Scientist: The target is the bacterial phosphocarrier protein HPr: MTIDNQLGMHARAAARIVRLAEKAKGQVFIEKDGISVDAGSVLDILTLNCPMGCTVTVRAAMAEDKDVVESIERLIKNKFGEPE

The starting antibody Fv, with heavy (HC) and light (LC) chains each numbered sequentially, is: VH: QVQLVQSGAEVKKPGASVKVSCKASGYISRHDHIHWVRQAPGQGLEWMGTINLYTGLRNYAQKFQGRVSMTRDTSTSTVYMELSSLRYEDTAVYYCARNEELPDEDDPLSVYNYIAYWGQGTLVTVSS VL: QSVLTQPASVSGSPGQSITISCTGTSSDVGALDFVSWYQQHPGKAPKLMIYEVNKRASGVSSRFSGSKSGNTASLTISGLQAEDEADYYCFSLFSIENMVFGGGTKLTVL

Folding the sequences together gives this model.
């Protein structure tokens, strides 16, 4: 997944990811360049430091959380709900 | 209530290292972060970095990259901040402070984040 | 690293209202929806007063309020009292590069 909003994966974007990830039964991760962080923590997500153009992977530990992964992927694709 | 208790004051020589501990009490969630913030005499607050108490994930302010190391011991709910190659200007009170992340009551798509609780501070004096 | 600029000092008389500003650069301040404010009395640890621009921390008097306009966040203290005399810091938590305190403002109550 590519981060396409101008401000990147900042605190507001991370907060929206966290609200979706909390619906998961198991852990959900966001990965960049071989580094994996918990998608349930804003500060952990911010540690990835993902500006516009950054490529990330969303992954769940449990197969039943596929819908949660897909919802986070849609959020990223929709620029975290930001106009630009 | 959540309390943060820090180790006692230290006096160090230039070039030495110091390691300050911060023991957290109360409930610890897997998303809890401890910030380290210092304050030189008569000066303002300076953010040094964070460590997730549960996962050990850490992030350092660029100014301290290469000199600061943050670690944790989950069995004692304690974090440590080590600052190396000490200089006279590193004389300061060093605070640990606990981040809190809560659901936003007004926005179901958001969470709040803020530094909620502070330790008592640890004075580190660098003198020859 | 980002910079948040606060006035070095402000003063007011008991019962007045005062405002403390926290100004960033245009690239930083527009995203400071995550500004918090801390009060620090001499020799004490800081205390959280306001988070997320305008939310009061538990137990904080309604005399304290926060707002934001453009590149400036503001802390307003109404009904000024002697115990409000302290240092006040803003803090931004927007991105890894915006985890920064303002320079601090000394409030004097005359």
């Amino acid at each position: 997944m590519t981060i396409d909003n101008q401000l990147g994966m900042h605190a507001r974007a991370a907060a929206r990811i966290v609200r979706l990830a909390e619906k998961a039964k198991g852990q959900v991760f966001i990965e960049k360049d071989g580094i994996s962080v918990d998608a349930g923590s804003v500060l952990d997500i911010l540690t990835l430091n993902c500006p516009m153009g950054c490529t990330v992977t969303v992954r769940a530990a449990m197969a039943e959380d596929k819908d949660v992964v897909e919802s986070i992927e849609r959020l990223i694709k929709n620029k975290f709900g930001e106009p630009e | 209530q959540v309390q943060l208790v820090q180790s006692g004051a230290e006096v160090k020589k230039p070039g030495a290292s110091v390691k300050v501990s911060c023991k957290a009490s109360g409930y610890i969630s897997r998303h809890d972060h401890i910030h380290w913030v210092r304050q030189a005499p008569g000066q303002g607050l300076e953010w040094m970095g964070t460590i997730n108490l549960y996962t050990g994930l850490r992030n350092y302010a660029q100014k301290f990259q290469g000199r600061v190391s943050m670690t944790r011991d989950t069995s004692t709910s304690t974090v440590y901040m080590e600052l190396s190659s000490l200089r006279y200007e590193d004389t300061a009170v060093y605070y640990c402070a606990r981040n809190e992340e809560l659901p936003d009551e007004d926005d179901p798509l958001s969470v709040y984040n803020y530094i909620a609780y502070w330790g008592q501070g640890t004075l580190v004096t660098v003198s020859s | 690293q980002s910079v948040l600029t606060q006035p070095a000092s402000v003063s007011g008389s008991p019962g007045q209202s005062i405002t403390i500003s926290c100004t960033g650069t245009s690239s930083d301040v527009g995203a400071l929806d995550f500004v918090s404010w801390y009060q620090q009395h001499p020799g004490k640890a800081p205390k959280l007063m306001i988070y997320e621009v305008n939310k009061r921390a538990s137990g904080v008097s309604s005399r304290f309020s926060g707002s934001k306009s453009g590149n400036t966040a503001s802390l307003t203290i109404s009904g000024l009292q002697a115990e409000d005399e302290a240092d006040y810091y803003c803090f931004s938590l927007f991105s890894i590069e915006n985890m920064v305190f303002g320079g601090g403002t000394k409030l004097t109550v005359l």

Colleague: Every structure and every effect on binding here comes from computation, not experiment.

Scientist: What do HC D104->Y and L109->D do?

Colleague: They are predicted to weaken binding. Both old residues graze target R19, and neither replacement makes a lasting contact. HC P108 and V111 also lose their hold on R19, suggesting that this loop, CDR-H3, shifts. The starting design remains the reference.

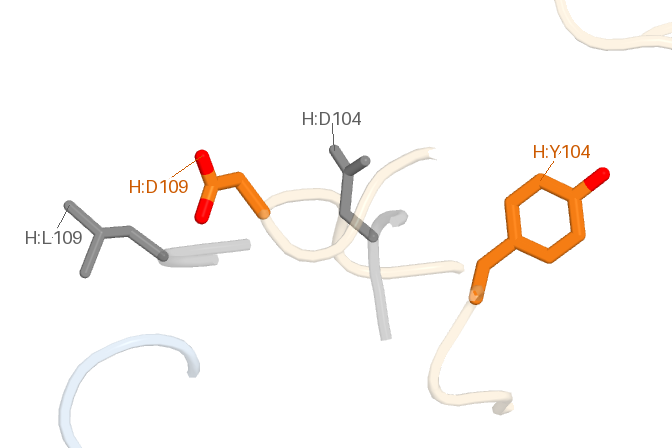
HC L109->D and D104->Y, with the old binder overlaid on the new pose, show old side chains in gray and new in orange, while target residues, blue elsewhere, are too distant to draw. The close-ups each come from a single predicted structure, whose polar contacts are dashed; some don't hold up in repeat predictions, and the text doesn't count them.

Scientist: What about HC R30->P and T55->S with LC L93->Y?

Colleague: That mutant is predicted to be neutral and is not kept. Proline gives up HC R30's salt bridge to target D38, though HC H31 gains a hydrogen bond there. LC Y93 trades target L43 for A11 and L46, and HC 55 stays peripheral. Gains and losses may cancel.

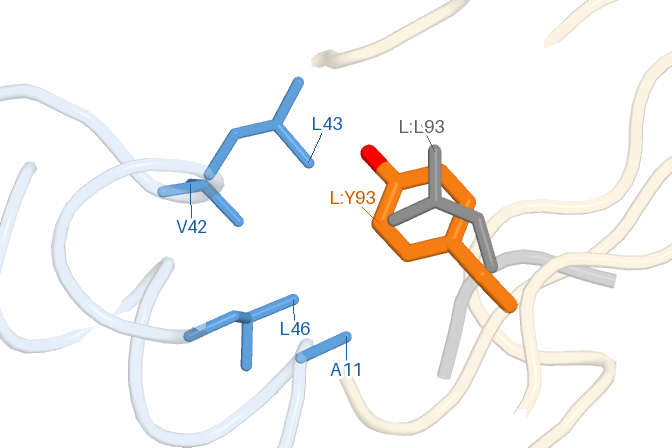
LC L93->Y is shown with target A11, V42, L43 and L46.

Scientist: And HC E101->Q with L109->D?

Colleague: This pair is predicted to strengthen binding and becomes the reference. HC Q101 keeps a hydrogen bond to the backbone of target V42 and adds one to that of G40, plausibly because an amide can donate as well as accept. HC D109 forms a salt bridge with target R16, which it lacks in the first mutant, so its role seems to depend on context.

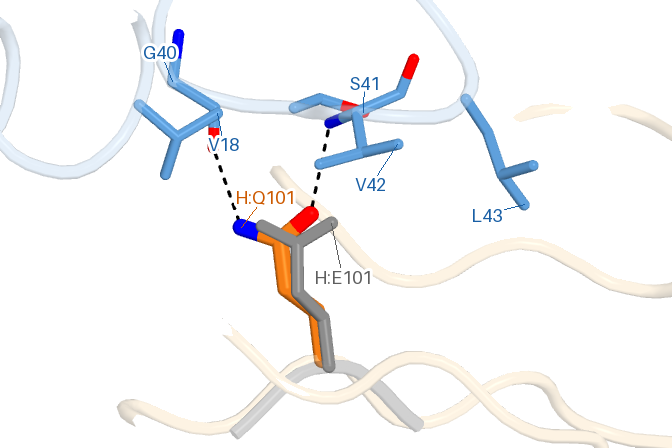
HC E101->Q is shown with target V18, G40, S41, V42 and L43.

Scientist: How do HC S110->T and Y112->V fare with LC S95->N?

Colleague: They are predicted to be beneficial, and all are carried forward. HC T110 preserves the hydroxyl's hydrogen bond to target R12 but drops a backbone bond to R19, while the HC V111 backbone gains one to R12. The other two positions make little or no contact. The loop may sit better against the target helix, but no single mutation can be credited.

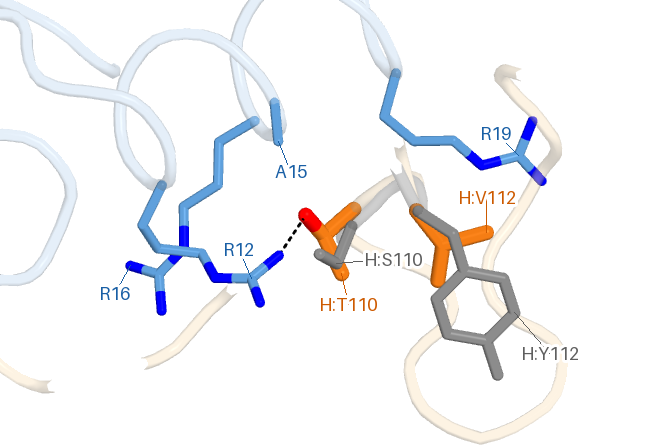
HC S110->T and Y112->V appear with target R12, A15, R16 and R19.

Scientist: What happens with HC T55->H, N99->M and V111->D?

Colleague: Binding is predicted to weaken sharply. HC V111 rests against target A15, V18 and R19. Aspartate gains a salt bridge to R19 but sacrifices that packing and brings a negative charge near target E22, probably a poor exchange. HC M99 still meets target L43, and HC H55 only skims D44.

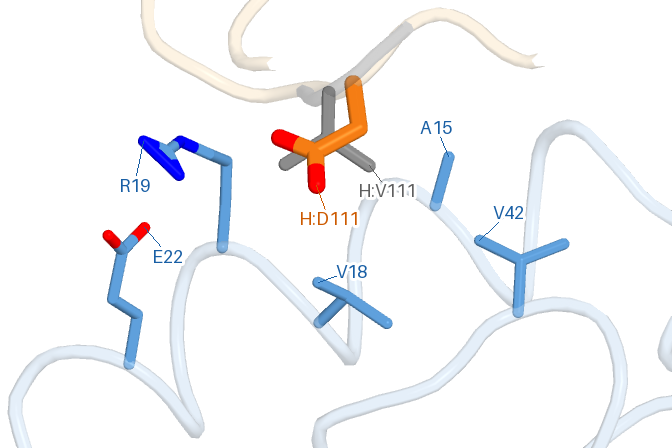
HC V111->D appears with target A15, V18, R19, E22 and V42.

Scientist: And HC T110->P with LC D33->V?

Colleague: That combination is predicted to be deleterious. Target R12 loses hydrogen bonds from HC T110 and the HC V111 backbone, and its salt bridge with LC D33 becomes simple packing. Nonpolar side chains likely leave the arginine's charge poorly satisfied.

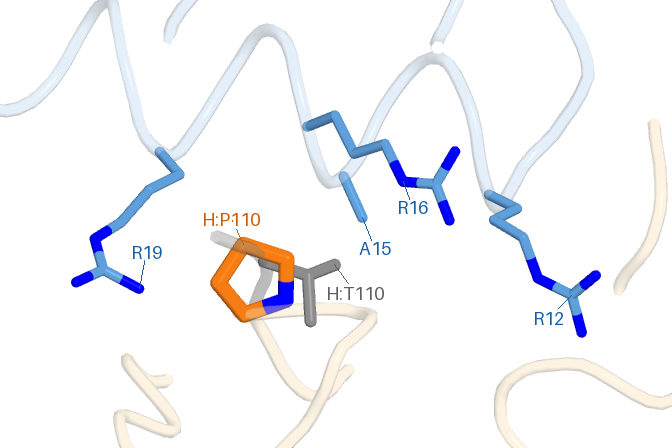
HC T110->P is drawn with target R12, A15, R16 and R19.

Scientist: What of HC H33->Y and P103->W with LC I96->Y?

Colleague: They are predicted to be tolerated, without improving on the reference. HC Y33 keeps histidine's contacts with target L43 and D44 and adds a bond to the D44 backbone. HC W103 reaches target R19, and LC Y96 bonds to the L43 backbone. Losses elsewhere, including HC V111's bond to target R12, may offset these additions.

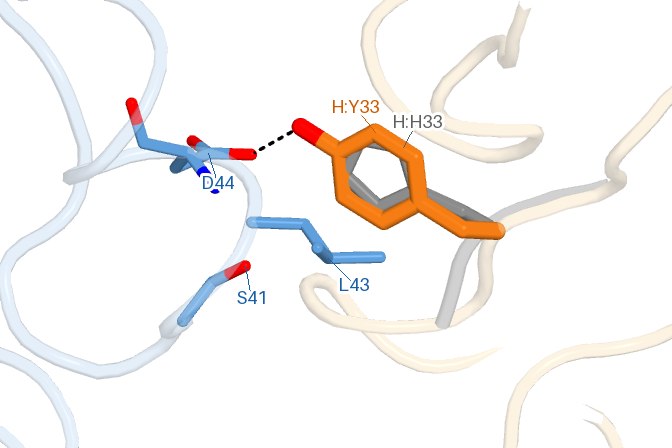
HC H33->Y is drawn with target S41, L43 and D44.

Scientist: How about HC T55->Y and P108->Y with LC F94->L?

Colleague: This mutant is predicted to be damaging. HC Y55 gains hydrogen bonds to target Q27 and D38, and HC Y108 retains the backbone bond to R19. However, the smaller LC L94 no longer reaches target L7, and LC L93 and M99 each lose a contact, so CDR-L3 may fit less closely.

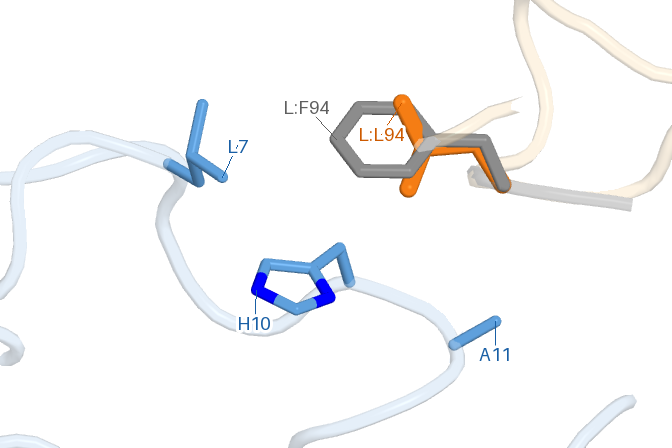
LC F94->L is shown with target L7, H10 and A11.

Scientist: Suppose HC D109->L and T110->S restore the original residues, alongside LC G30->R.

Colleague: Weaker binding is predicted. LC R30 gains contact with target L7 and a salt bridge to E82, but HC S110 misses the bond to R12, and LC L93 and M99 lose packing. HC 109 only brushes the target with either residue, so its earlier salt bridge is not a steady feature.

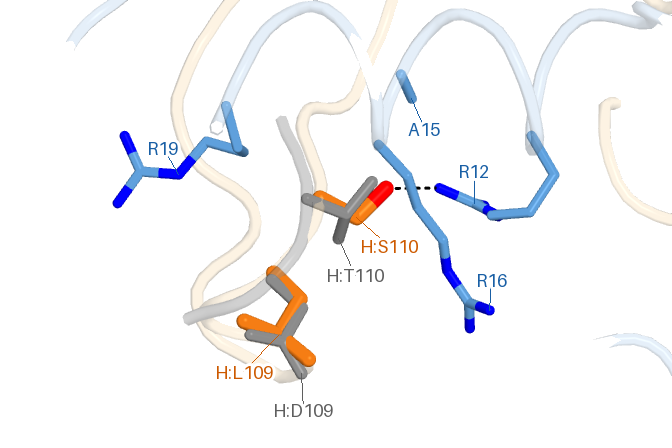
HC T110->S and D109->L are shown with target R12, A15, R16 and R19.

Scientist: What follows from HC N52->F and N99->S with LC M99->Q?

Colleague: They are predicted to be strongly deleterious. HC F52 lies against target L43, D44 and T47 but cannot replace asparagine's hydrogen bond to D44. Position 99 in both chains also largely withdraws from L43. Covering a carboxylate with a nonpolar ring while uncovering a leucine could explain the cost.

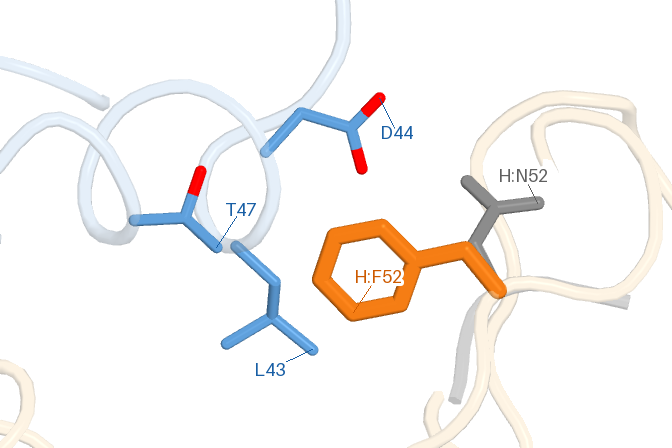
HC N52->F appears with target L43, D44 and T47.

Scientist: And HC N99->I and V111->A with LC F94->Y?

Colleague: These are predicted to weaken binding greatly. HC I99 maintains contact with target L43, but HC A111 seems too short to fill valine's place against A15, V18 and R19. LC Y94 loses target L7, and HC T110 loses its bond to R12, so the penalty may be shared.

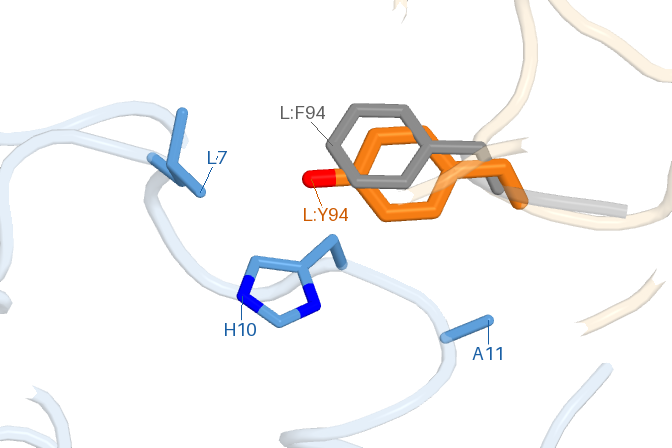
LC F94->Y appears with target L7, H10 and A11.

Scientist: What does HC Q101->L do with LC N54->S?

Colleague: The pair is predicted to be highly damaging. Leucine cannot make glutamine's hydrogen bonds to the target backbone at G40 and V42, and HC T110 and V111 also lose theirs to R12. LC 54 has no lasting contact either way, which points toward the HC mutation.

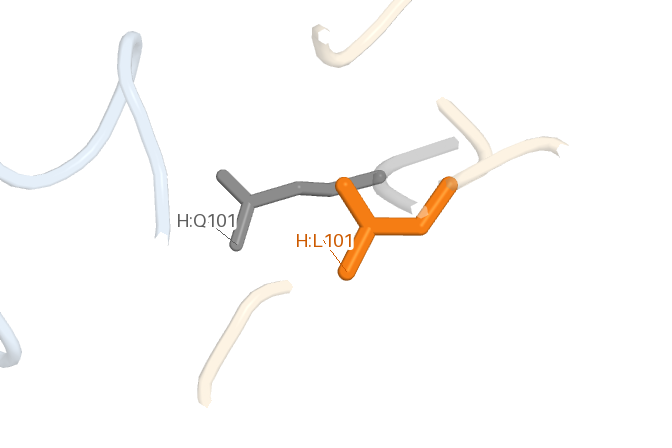
HC Q101->L is shown with the old binder overlaid on the new pose and no target residue near enough to draw.

Scientist: What about HC T55->S and N113->D with LC N54->S?

Colleague: That mutant is predicted to be advantageous and becomes the reference. HC D113 settles against target V42 and L43, which asparagine only grazes in the previous reference. HC S55 stays marginal and LC S54 stays off the target. Closer packing may help, though the contacts do not explain why aspartate would achieve it.

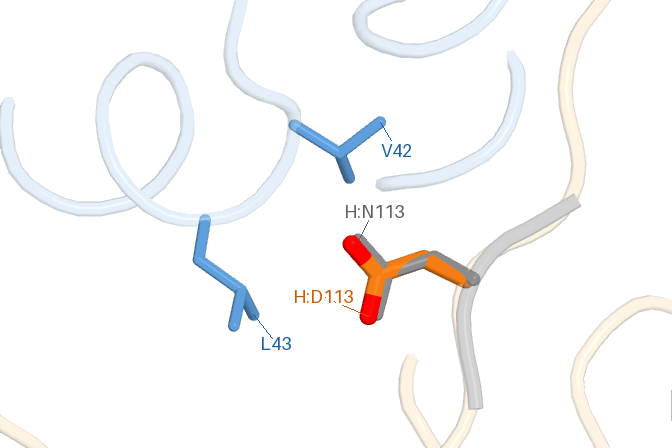
HC N113->D is drawn with target V42 and L43.

Scientist: How do HC T110->V and V111->I compare?

Colleague: They are predicted to be deleterious. HC V110 has threonine's shape without its hydroxyl, and the bond to target R12 disappears. HC I111 moves its backbone bond from target R12 to A15 and its packing toward E22. Even similar shapes apparently cannot make up for losing polar contacts with R12.

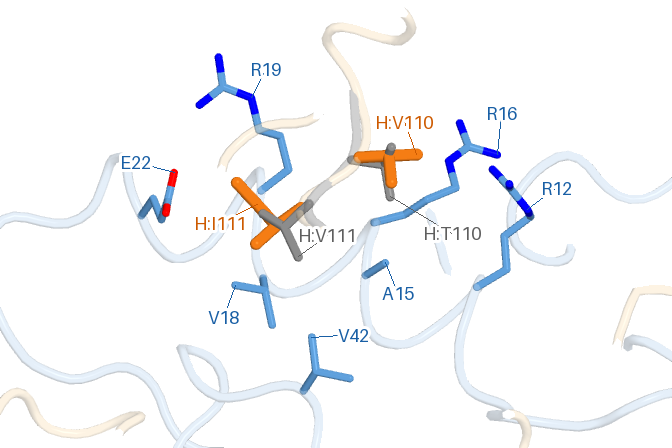
HC V111->I and T110->V are drawn with target R12, A15, R16, V18, R19, E22 and V42.

Scientist: And HC N52->F with LC F34->M and F94->Y?

Colleague: Much weaker binding is predicted. LC M34 preserves contact with target A11 and R12, but HC F52 again forfeits the bond to D44, and LC Y94 again loses L7. The repetition makes both suspect, although neither is tested alone.

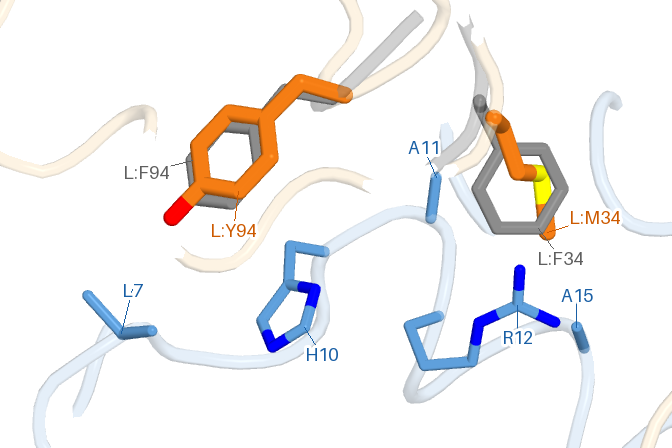
LC F94->Y and F34->M are shown with target L7, H10, A11, R12 and A15.

Scientist: What comes of HC V111->F and D113->N with LC E52->K?

Colleague: Together they are predicted to be severely damaging. The LC charge reversal removes a salt bridge to target R12. Bulky HC F111 loses target A15 and the backbone bond to R12, which HC T110 also releases, while HC N113 loses L43. Stripping partners from R12 is a likely contributor.

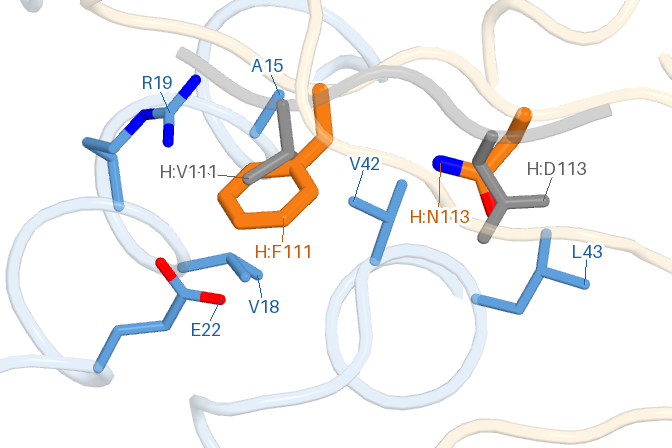
HC V111->F and D113->N appear with target A15, V18, R19, E22, V42 and L43.

Scientist: How about HC S55->W and L57->T with LC L93->F?

Colleague: The effect is predicted to be neutral, so the reference stands. HC W55 hydrogen-bonds to target D38, HC T57 does so to D44, and LC F93 adds contact with A11. Meanwhile, HC D113 and LC M99 slip off target L43, perhaps cancelling those gains.

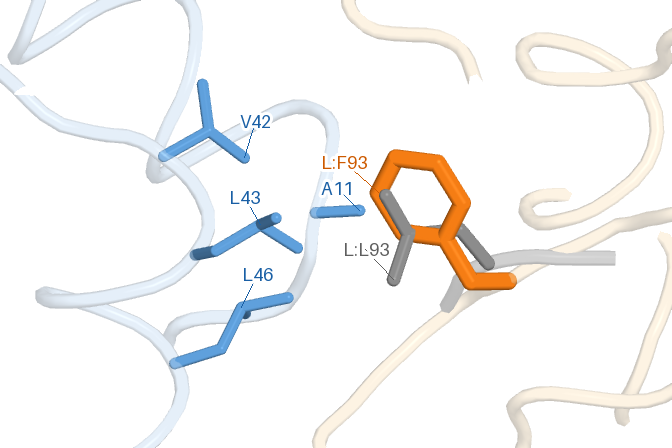
LC L93->F is drawn with target A11, V42, L43 and L46.

Scientist: Which design is best overall?

Colleague: It carries HC T55->S, E101->Q, L109->D, S110->T, Y112->V and N113->D with LC N54->S and S95->N. Together these are predicted to strengthen binding greatly over the start, with a confidently modelled interface. Its sequence is: VH: QVQLVQSGAEVKKPGASVKVSCKASGYISRHDHIHWVRQAPGQGLEWMGTINLYSGLRNYAQKFQGRVSMTRDTSTSTVYMELSSLRYEDTAVYYCARNEQLPDEDDPDTVVDYIAYWGQGTLVTVSS VL: QSVLTQPASVSGSPGQSITISCTGTSSDVGALDFVSWYQQHPGKAPKLMIYEVSKRASGVSSRFSGSKSGNTASLTISGLQAEDEADYYCFSLFNIENMVFGGGTKLTVL

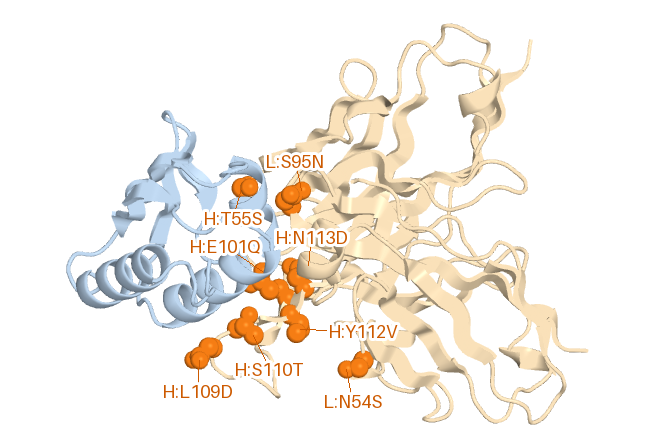
The whole final complex shows the target in pale blue and the binder in pale orange, with side chains that differ from the start as orange spheres.

Scientist: What does this target want from a binder?

Colleague: The predictions favor polar partners around target R12: a hydroxyl from HC T110 and acidic side chains at LC 33 and 52. They also favor amides at HC 101, for the target backbone at G40 and V42, and at HC 52, for target D44.

For packing, they favor valine at HC 111 against target A15, V18 and R19, and phenylalanine at LC 94 against L7 and H10. Target L43 is best kept covered, as it is by HC N99 and D113 and LC L93 and M99.

Because the mutations come in groups, these preferences are inferences. They argue against removing R12's partners, putting nonpolar residues at HC 52 or 101, or replacing HC N99, HC V111 or LC F94. Aromatics appear tolerated at HC 33 and 55 and LC 93 and 96, but their new contacts come with losses elsewhere and bring no predicted gain.